Editing an antibody against a BrnT family toxin

The target is a BrnT family toxin from an unclassified member of Candidatus Melainabacteria, and the sequence used here may be just one domain of the protein. The site is a stretch of strands with neighboring loops and helices, where exposed aromatic side chains sit among many positive charges. The binder is an antibody Fv with a heavy chain (HC) and a light chain (LC).

Target sequence: MFYHEFEWDDGNEPKVSIRASLEEVESAFYDRKKKTLRTYFNRYEMYARTGSGRYLFVVYQRKAGGIIRVISVRNMTRNNKRYYRRK

Starting antibody: VH: EVQLVESGAEVKKPGSSVKVSCMASGGKYRSLGASWVRQAPGQGLEWMGGITLPLGTANYAQKFQGRVTITADASTSTVYMELSSLRSEDTAVYYCARLFAYGSDDLDGEVTLVWGQGTTVTVSS VL: QSALTQPASLSGSPGQSITISCSGSSSDVDKDSSFSWYQQHPGKAPKLIIYDVNKRASGVSDRLSGSKSGTTASLTISGLQAEDEADYYCSSIYEGFTEVFGGGTKLTVL

Co-folded model of the target and the binder:
């Protein structure tokens, strides 16, 4: 069983927790059907469902050692859901 | 290594539009996105907007919202910027800066940022 | 007015170290802002030298380093050489790739 490690601090936790609990956001990273696009050197967009079934759009960085730092979270748009469901 | 070629210099009248192209060639790559950055004579760099791929979602600096359109054509590996309602203050060099990934699906693989040579746009009567 | 403030000019002597600052307001820059630095010689396109605060672009000398404290990024150039004389721009990247540039710093090597 693999586990993701997350970095949370007073720089990202407040802005993310307004949109979803940190546990809910972390659960989205375990979605086996998630789609991830690389948008910059170490920045990524992830289209994923949470453990509770929410459709999230997550912007994150990968830090040294594979540690995930979430930058922003929002609900998927209709177009985002269309992309997420593509085979 | 990938190379970028921007379209040639333009001389435009006030009130017209300009469309600058930025074509990528050389090697095997995936385009992650592009930005357009301009520089008026003797001035600094100014971000105009960018586009993410493959969705083709564009976003623009507030200053240019409503006047700039950024698009991409995957079949020709070309990104475009169109600026409308030109004024003399739009006289500048217009750069494309494009981000590329190499390899098939490695999210940890190499990424490079490549700049075009710049396109001089002169707006005068 | 730029959202990122840089000194307009700086100078240093060959062999010295110099630091260029890049400050954003707390309302426009947060702890997750990804700072980049570009070098531009006269008549040339900008060249990325530092990304993600402190990572050197391919082929960039280890004399160049980046750091951040709060909403202020810094570019340090050690062992100044004549070829370091150029304009330097910081940028801040939000959310994916939305980018804002600083006003630029003209570095002179005396």
């Amino acid at each position: 069983m693999f586990y993701h490690e997350f970095e949370w601090d007073d720089g990202n936790e407040p802005k993310v927790s307004i949109r979803a609990s940190l546990e809910e956001v972390e659960s989205a990273f375990y979605d086996r059907k998630k789609k991830t696009l690389r948008t910059y050197f170490n920045r990524y967009e992830m289209y994923a469902r949470t453990g509770s079934g929410r459709y999230l759009f997550v912007v994150y960085q990968r830090k040294a050692g594979g540690i995930i730092r979430v930058i922003s979270v929002r609900n998927m748009t209709r177009n985002n859901k269309r992309y997420y469901r593509r085979k | 290594e990938v190379q970028l070629v921007e379209s040639g210099a333009e001389v435009k009248k006030p009130g017209s539009s300009v469309k600058v192209s930025c074509m990528a060639s050389g090697g095997k790559y995936r385009s992650l996105g592009a930005s357009w950055v301009r520089q008026a004579p003797g001035q600094g760099l100014e971000w105009m907007g960018g586009i993410t791929l493959p969705l083709g979602t564009a976003n623009y600096a507030q200053k240019f919202q409503g006047r700039v359109t950024i698009t991409a054509d995957a079949s020709t590996s070309t990104v475009y910027m169109e600026l409308s309602s030109l004024r003399s203050e739009d006289t500048a060099v217009y750069y494309c800066a494009r981000l590329f990934a190499y390899g098939s699906d490695d999210l940890d693989g190499e990424v490079t940022l490549v700049w075009g040579q710049g396109t001089t746009v002169t707006v005068s009567s | 007015q730029s959202a990122l403030t840089q000194p307009a000019s700086l100078s240093g002597s060959p062999g010295q170290s110099i630091t260029i600052s890049c400050s954003g307001s707390s309302s426009d820059v947060d702890k997750d802002s990804s700072f980049s630095w570009y070098q531009q010689h006269p008549g040339k396109a900008p060249k990325l030298i530092i990304y993600d605060v402190n990572k050197r672009a391919s082929g960039v000398s280890d004399r160049l380093s980046g750091s951040k404290s709060g909403t202020t990024a810094s570019l340090t150039i050690s062992g100044l050489q004549a070829e370091d004389e150029a304009d330097y721009y910081c940028s801040s990247i939000y959310e994916g790739f939305t980018e804002v540039f600083g006003g630029g710093t003209k570095l002179t090597v005396l």

All structures and binding outcomes here are computed, and none has been measured. Numbering runs sequentially along each chain. Antibody residues carry an HC or LC label, and unlabeled residues belong to the target. Each variant is made from the best design so far, called the template, and compared with it.

The first variant puts lysine in place of HC Leu55, in CDR-H2, and is computed to be favorable. The leucine packs only against Tyr83, while the lysine also reaches Leu37 and Tyr47, and HC Thr52 settles against Leu37. Lysine has a long hydrocarbon stem beneath its charge, which probably lets it cover more of this patch. This variant becomes the template.

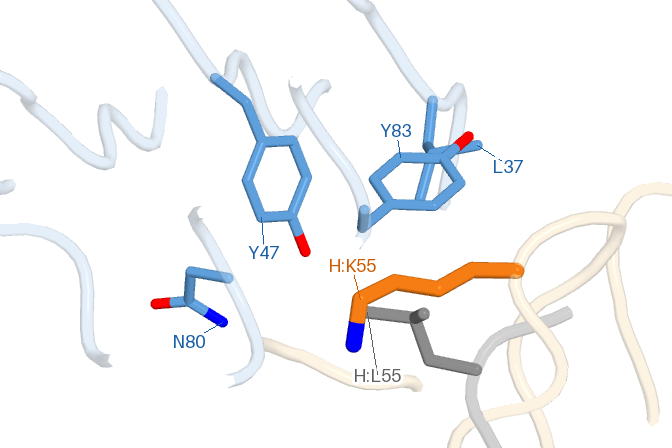
Lysine in place of HC Leu55 near Leu37, Tyr47 and Tyr83, with the old side chain gray, the new one orange and target residues blue. Dashes in these pictures mark polar contacts in a single prediction; a bond that most other predictions lack is treated as absent in the text.

Isoleucine in place of HC Val111, together with leucine in place of LC Asp32, gives a large predicted loss. In CDR-H3, the isoleucine keeps the valine's packing on Arg38 and Phe41. In CDR-L1, the aspartate forms salt bridges with Lys15 and Arg69, a backbone hydrogen bond to Arg43 and packing on Arg69 and Ile71, whereas the leucine holds no steady contact. A greasy side chain plausibly suits this charged spot poorly, though neither edit is tested alone. The template stays.

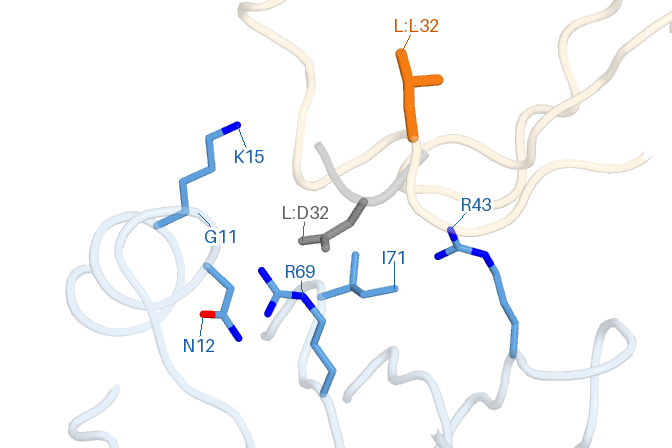
Leucine in place of LC Asp32, with Lys15, Arg43, Arg69 and Ile71.

With serine in place of HC Asp108 and glycine in place of LC Asp32, predicted binding is about unchanged. The CDR-H3 serine gives up a salt bridge with Arg62 and only grazes Arg38. The glycine trades all of the aspartate's contacts for a backbone hydrogen bond to Gln61. These salt bridges therefore look dispensable, and their removal alone seems unlikely to explain the previous loss. Neither edit is kept.

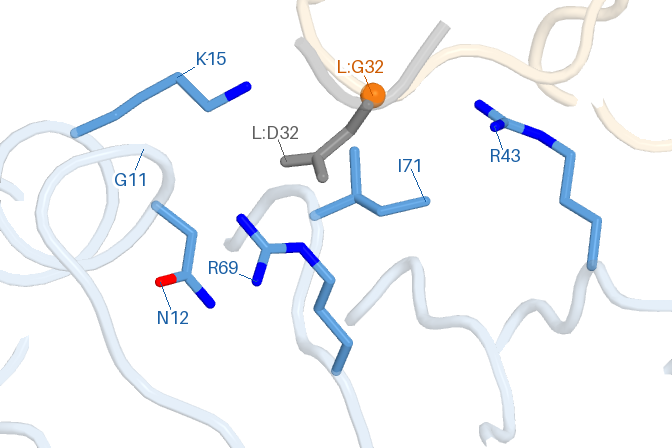
Glycine in place of LC Asp32, with Lys15, Arg43, Arg69 and Ile71.

The calculation disfavors isoleucine in place of HC Leu99 combined with arginine in place of LC Gly96. In CDR-H3, the leucine lies against both Tyr40 and Phe41, but the isoleucine reaches only Tyr40. In CDR-L3, the arginine packs on Phe57, loses the glycine's backbone hydrogen bond to Glu45 and brings a positive charge close to Arg74. Thinner packing and charge repulsion could each contribute, and both edits are dropped.

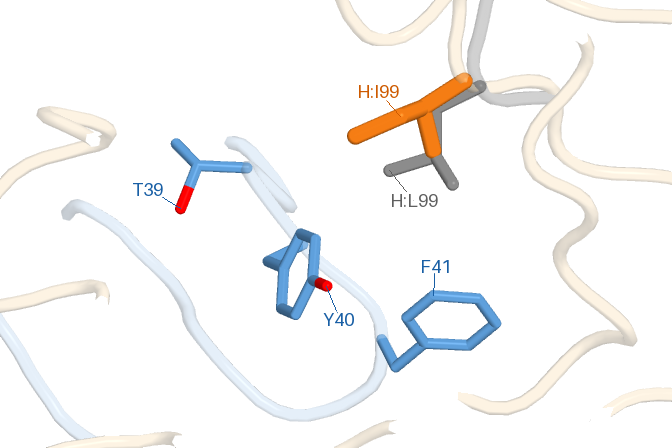
Isoleucine in place of HC Leu99, beside Thr39, Tyr40 and Phe41.

A variant with leucine in place of HC Lys55 and glutamate in place of HC Leu107 is expected to be a weaker binder. Restoring the leucine gives up the packing on Leu37 and Tyr47. In CDR-H3, the glutamate keeps contact with Tyr44 and gains a salt bridge with Arg62, but loses packing on Thr36 and a backbone hydrogen bond to Arg38. Undoing the earlier gain may account for some or all of the loss, so the glutamate's share is unclear. The template stands.

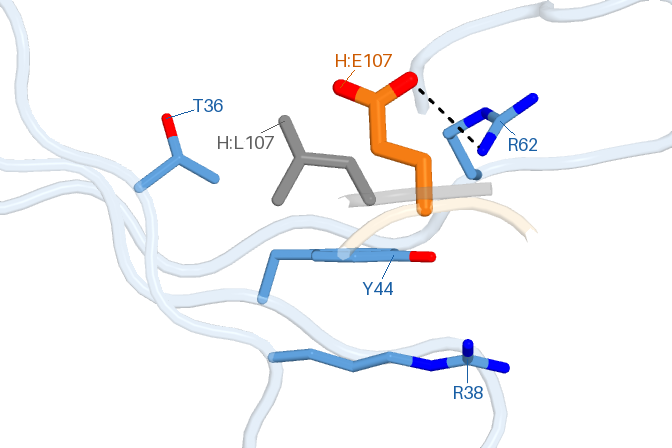
Glutamate in place of HC Leu107, among Thr36, Arg38, Tyr44 and Arg62.

Glycine in place of LC Ser33, in CDR-L1, is computed to be neutral. Both residues merely brush Arg43. That arginine gains a salt bridge with LC Asp30 and loses its backbone hydrogen bond with LC Asp32, so the loop seems to exchange one contact for another. The serine stays.

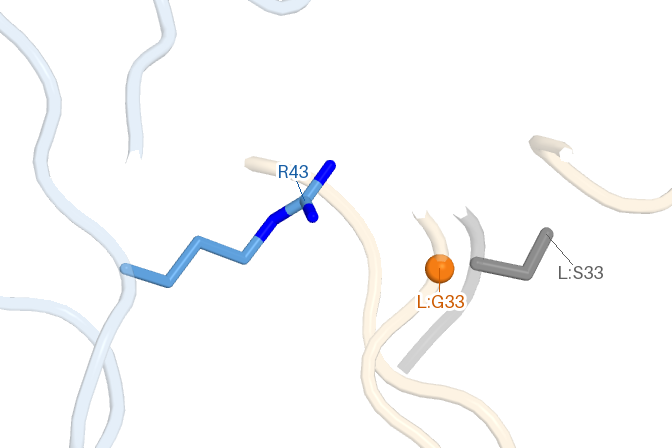
Glycine in place of LC Ser33, next to Arg43.

Tyrosine in place of LC Ile93 and serine in place of LC Gly96, both in CDR-L3, produce a predicted gain. The isoleucine packs only on Tyr40, while the tyrosine spreads across Tyr40, Phe41 and Arg43. The serine sits lightly near Glu45 in this model, without the glycine's backbone hydrogen bond, and neighboring LC Tyr94 gains hydrogen bonds with Arg43 and Ile71. A broad ring plausibly suits these aromatic and arginine side chains, but the credit belongs to the pair. Both edits enter the template.

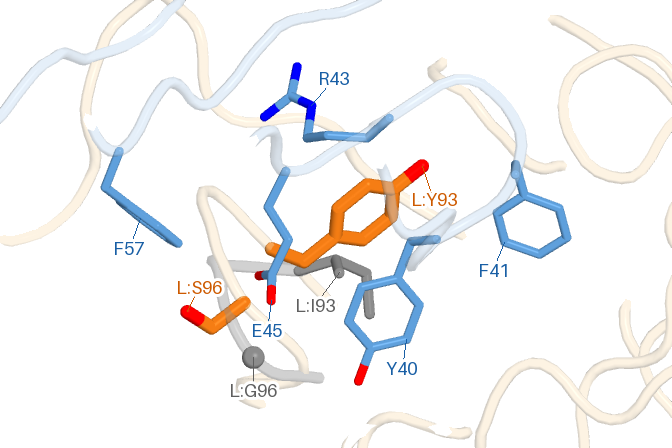
Tyrosine in place of LC Ile93 and serine in place of LC Gly96, with Tyr40, Phe41, Arg43, Glu45 and Phe57.

Methionine in place of both HC Leu99 and HC Gly109 is computed to be strongly unfavorable. HC Met99 still packs on Tyr40 and Phe41, and HC Met109 retains the backbone hydrogen bond to Arg38. Elsewhere, HC Ser35 loses a hydrogen bond to Tyr40 and LC Tyr93 leaves Arg43, while other contacts form. These shifts do not explain so large a loss. CDR-H3 may need the glycine's flexibility or small size, but that is a guess. The template is unchanged.

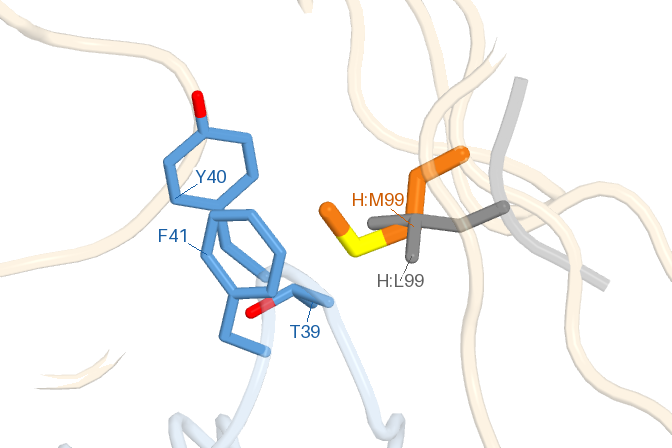
Methionine in place of HC Leu99, beside Thr39, Tyr40 and Phe41.

Phenylalanine in place of HC Leu107, paired with arginine in place of LC Phe97, makes no clear predicted difference. The new phenylalanine keeps the contacts with Tyr44 and packs on Arg62 instead of Thr36. In CDR-L3, the arginine exchanges packing on Thr39 and Tyr40 for a hydrogen bond to the Thr39 backbone. Both positions appear to have some latitude, and neither edit is adopted.

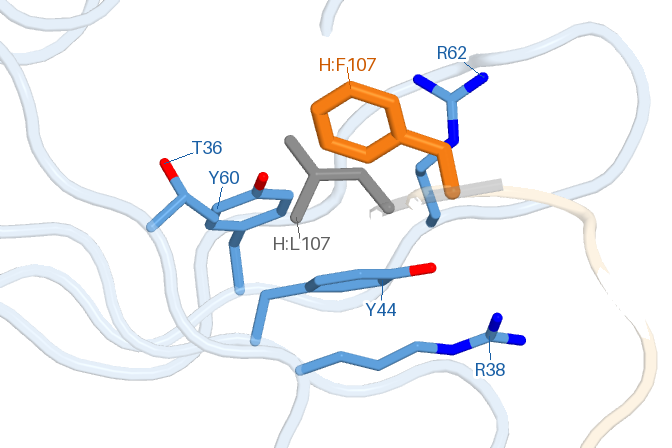
Phenylalanine in place of HC Leu107, among Thr36, Arg38, Tyr44 and Arg62.

The calculation is also indifferent to glutamine in place of LC Phe97 with alanine in place of LC Glu99. The glutamine swaps the ring's packing for a hydrogen bond to the Thr39 backbone, and the alanine loses the glutamate's hydrogen bond and packing with Tyr40. LC Ser34 and LC Ser36 pick up contacts with that tyrosine, which may compensate. The template carries on as it is.

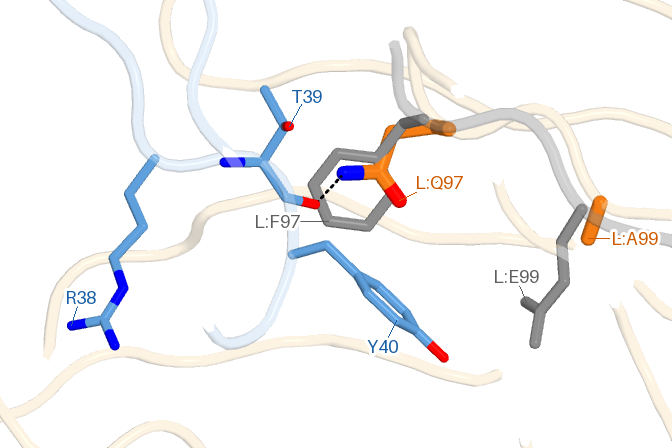
Glutamine in place of LC Phe97 and alanine in place of LC Glu99, near Arg38, Thr39 and Tyr40.

Glutamine in place of LC Asp52, in CDR-L2, is expected to bind about as well as the template. It preserves the hydrogen bond to Asn42, suggesting that no charge is needed there, and adds packing on Phe41 and Asn42. The extra contact brings no computed benefit, so the aspartate remains.

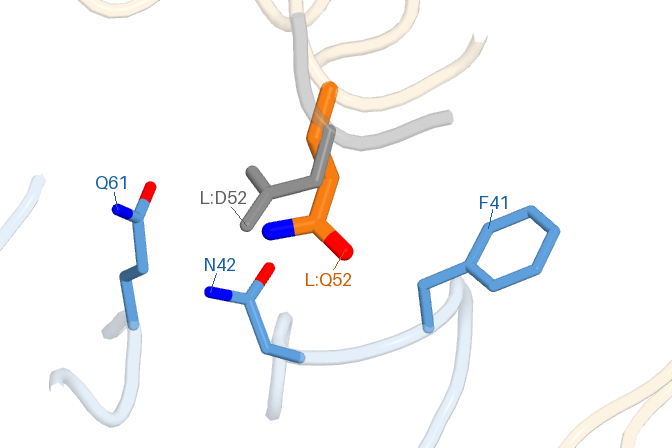
Glutamine in place of LC Asp52, near Phe41 and Asn42.

For tyrosine in place of HC Lys55, the predicted loss is large. The lysine packs on Leu37, Tyr47 and Tyr83, and in this template also hydrogen bonds to Tyr47. The tyrosine keeps Tyr83 but otherwise rests against Arg86. A rigid ring may be unable to fit where an aliphatic chain does. The lysine is retained.

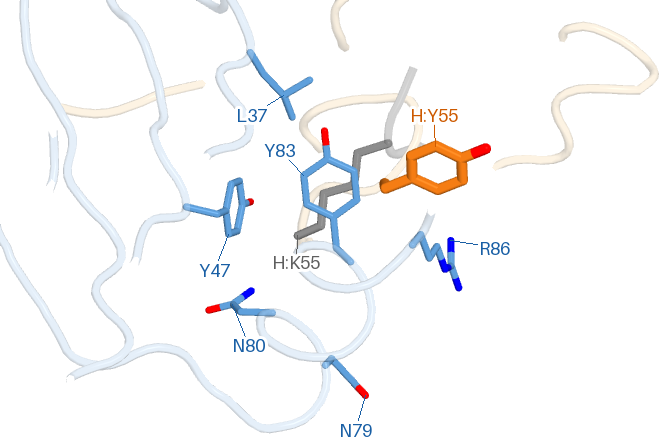
Tyrosine in place of HC Lys55, with Leu37, Tyr47, Tyr83 and Arg86.

Lysine in place of HC Pro54, along with methionine in place of HC Thr112, is favored by the calculation. In CDR-H2, the new lysine keeps the proline's packing on Leu37, and both it and HC Lys55 gain backbone hydrogen bonds to Arg86. Removing the proline may let the loop adjust toward that arginine. Neither residue at HC 112 makes a steady target contact, but an indirect effect through CDR-H3 is possible: HC Leu99 shifts from Phe41 to Thr39, and HC Leu107 gains a backbone hydrogen bond to Arg62. The pair is carried into the template.

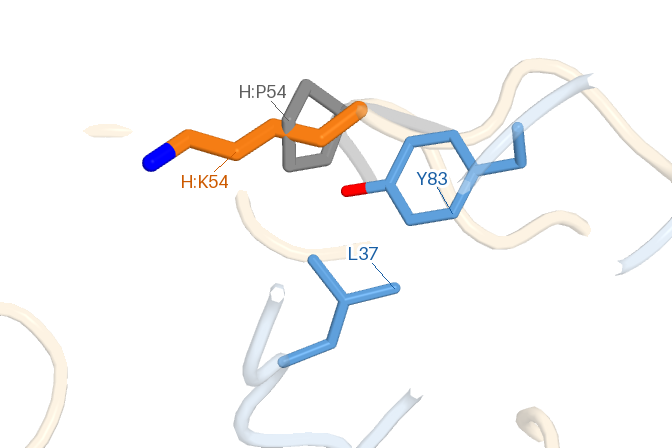
Lysine in place of HC Pro54, near Leu37 and Tyr83.

Proline in place of HC Leu107 is computed to be unfavorable. Backbone hydrogen bonds to Arg38 and Tyr44 survive, but the one to Arg62 gives way to packing, and the leucine's packing on Thr36 and Tyr44 disappears. HC Asp106 also loses its backbone hydrogen bond to Arg38. Proline probably both stiffens the loop and falls short of Tyr44, which leucine and phenylalanine cover. The edit is discarded.

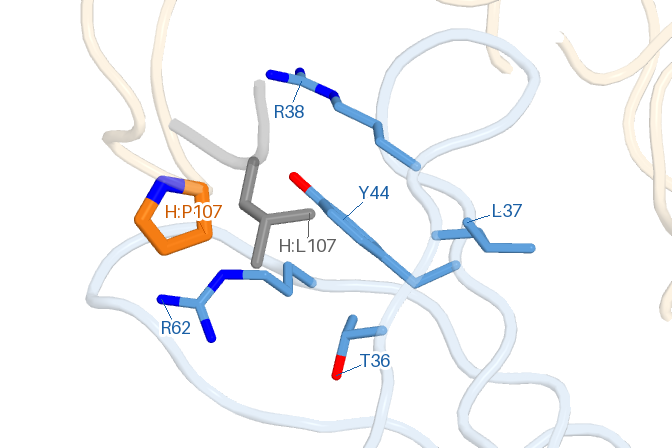
Proline in place of HC Leu107, among Thr36, Arg38, Tyr44 and Arg62.

Leucine in place of HC Lys55, now with aspartate in place of LC Ser34, leaves predicted binding about level. The leucine lacks the lysine's hydrogen bonds to Tyr47, Asn80 and Arg86, but here it packs on Tyr47 as well as Tyr83. In CDR-L1, the aspartate rests on Tyr40, which the serine only skims. Reaching Tyr47 may matter more than the charge at HC 55. The template is kept.

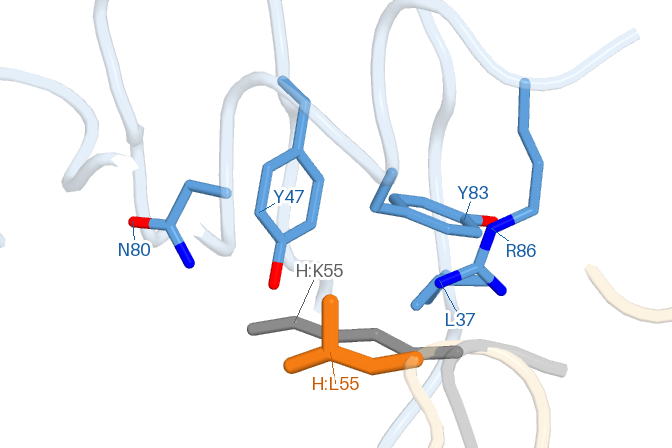
Leucine in place of HC Lys55, with Tyr47, Asn80, Tyr83 and Arg86.

A variant carrying arginine in place of HC Leu32 and alanine in place of LC Ser96 is expected to be a much weaker binder. In CDR-H1, old and new residues alike make only glancing contact with Arg38. The alanine keeps a backbone hydrogen bond to Glu45 but loses the one that the serine hydroxyl makes in this template. HC Asp106 and HC Leu107 lose backbone hydrogen bonds to Arg38 and Arg62, respectively. The missing hydroxyl could be responsible, as could a new positive charge near Arg38. Neither edit goes forward.

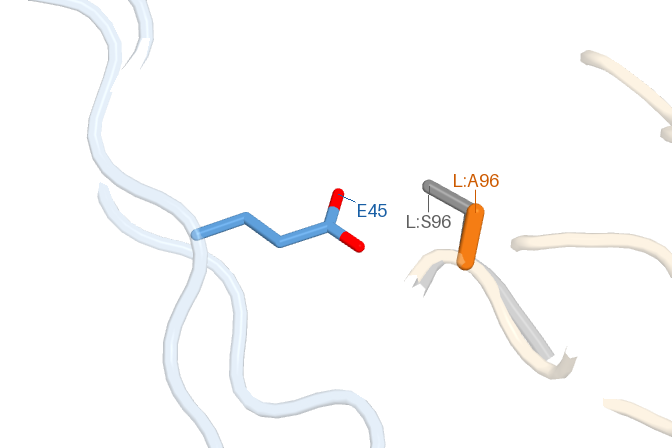
Alanine in place of LC Ser96, beside Glu45.

On its own, aspartate in place of LC Ser34 gives neither a predicted gain nor a loss, and is not kept. Like the serine, it sits at the fringe of Tyr40 and Arg43, and it forms no salt bridge. This suggests that it was not masking a loss when paired with HC Leu55.

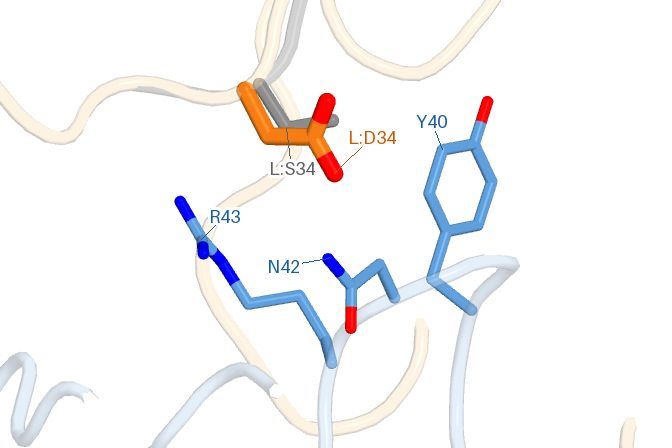
Aspartate in place of LC Ser34, near Tyr40, Asn42 and Arg43.

The best design overall carries HC Lys54, HC Lys55, HC Met112, LC Tyr93 and LC Ser96. It is expected to be a much stronger binder than the starting antibody, and its interface is predicted with confidence.

Final antibody: VH: EVQLVESGAEVKKPGSSVKVSCMASGGKYRSLGASWVRQAPGQGLEWMGGITLKKGTANYAQKFQGRVTITADASTSTVYMELSSLRSEDTAVYYCARLFAYGSDDLDGEVMLVWGQGTTVTVSS VL: QSALTQPASLSGSPGQSITISCSGSSSDVDKDSSFSWYQQHPGKAPKLIIYDVNKRASGVSDRLSGSKSGTTASLTISGLQAEDEADYYCSSYYESFTEVFGGGTKLTVL

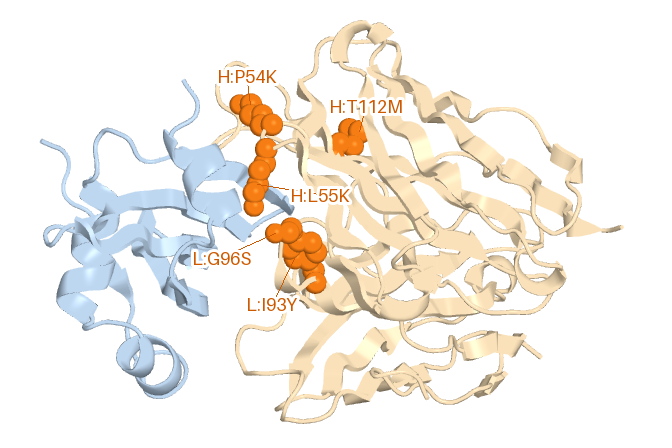
The final complex, with the target pale blue, the antibody pale orange and side chains that differ from the start as orange spheres.

For this target, the predictions favor hydrophobic cover around Tyr40 and Phe41, supplied by HC Leu99, HC Val111, HC Leu113, LC Leu48, LC Tyr51 and LC Tyr93. They favor a flexible aliphatic chain at HC 55 that reaches Tyr47 and Tyr83, and leucine or phenylalanine at HC 107 against Tyr44. Backbone hydrogen bonds tie CDR-H3 to Arg38 and CDR-H2 to Arg86, which argues for keeping HC Gly109 and HC Lys54. A small hydrogen-bonding residue at LC 96 appears to suit Glu45, although that preference, like those at HC 54, HC 99, HC 109 and LC 93, rests on paired edits.

The clearest things to avoid are tyrosine at HC 55 and proline at HC 107. Less certainly, the predictions discourage leucine at LC 32 and new arginines near Arg38 or Arg74. Acidic side chains pair readily with this positive surface, but in these calculations salt bridges seem to count for less than well-fitted packing and backbone contacts.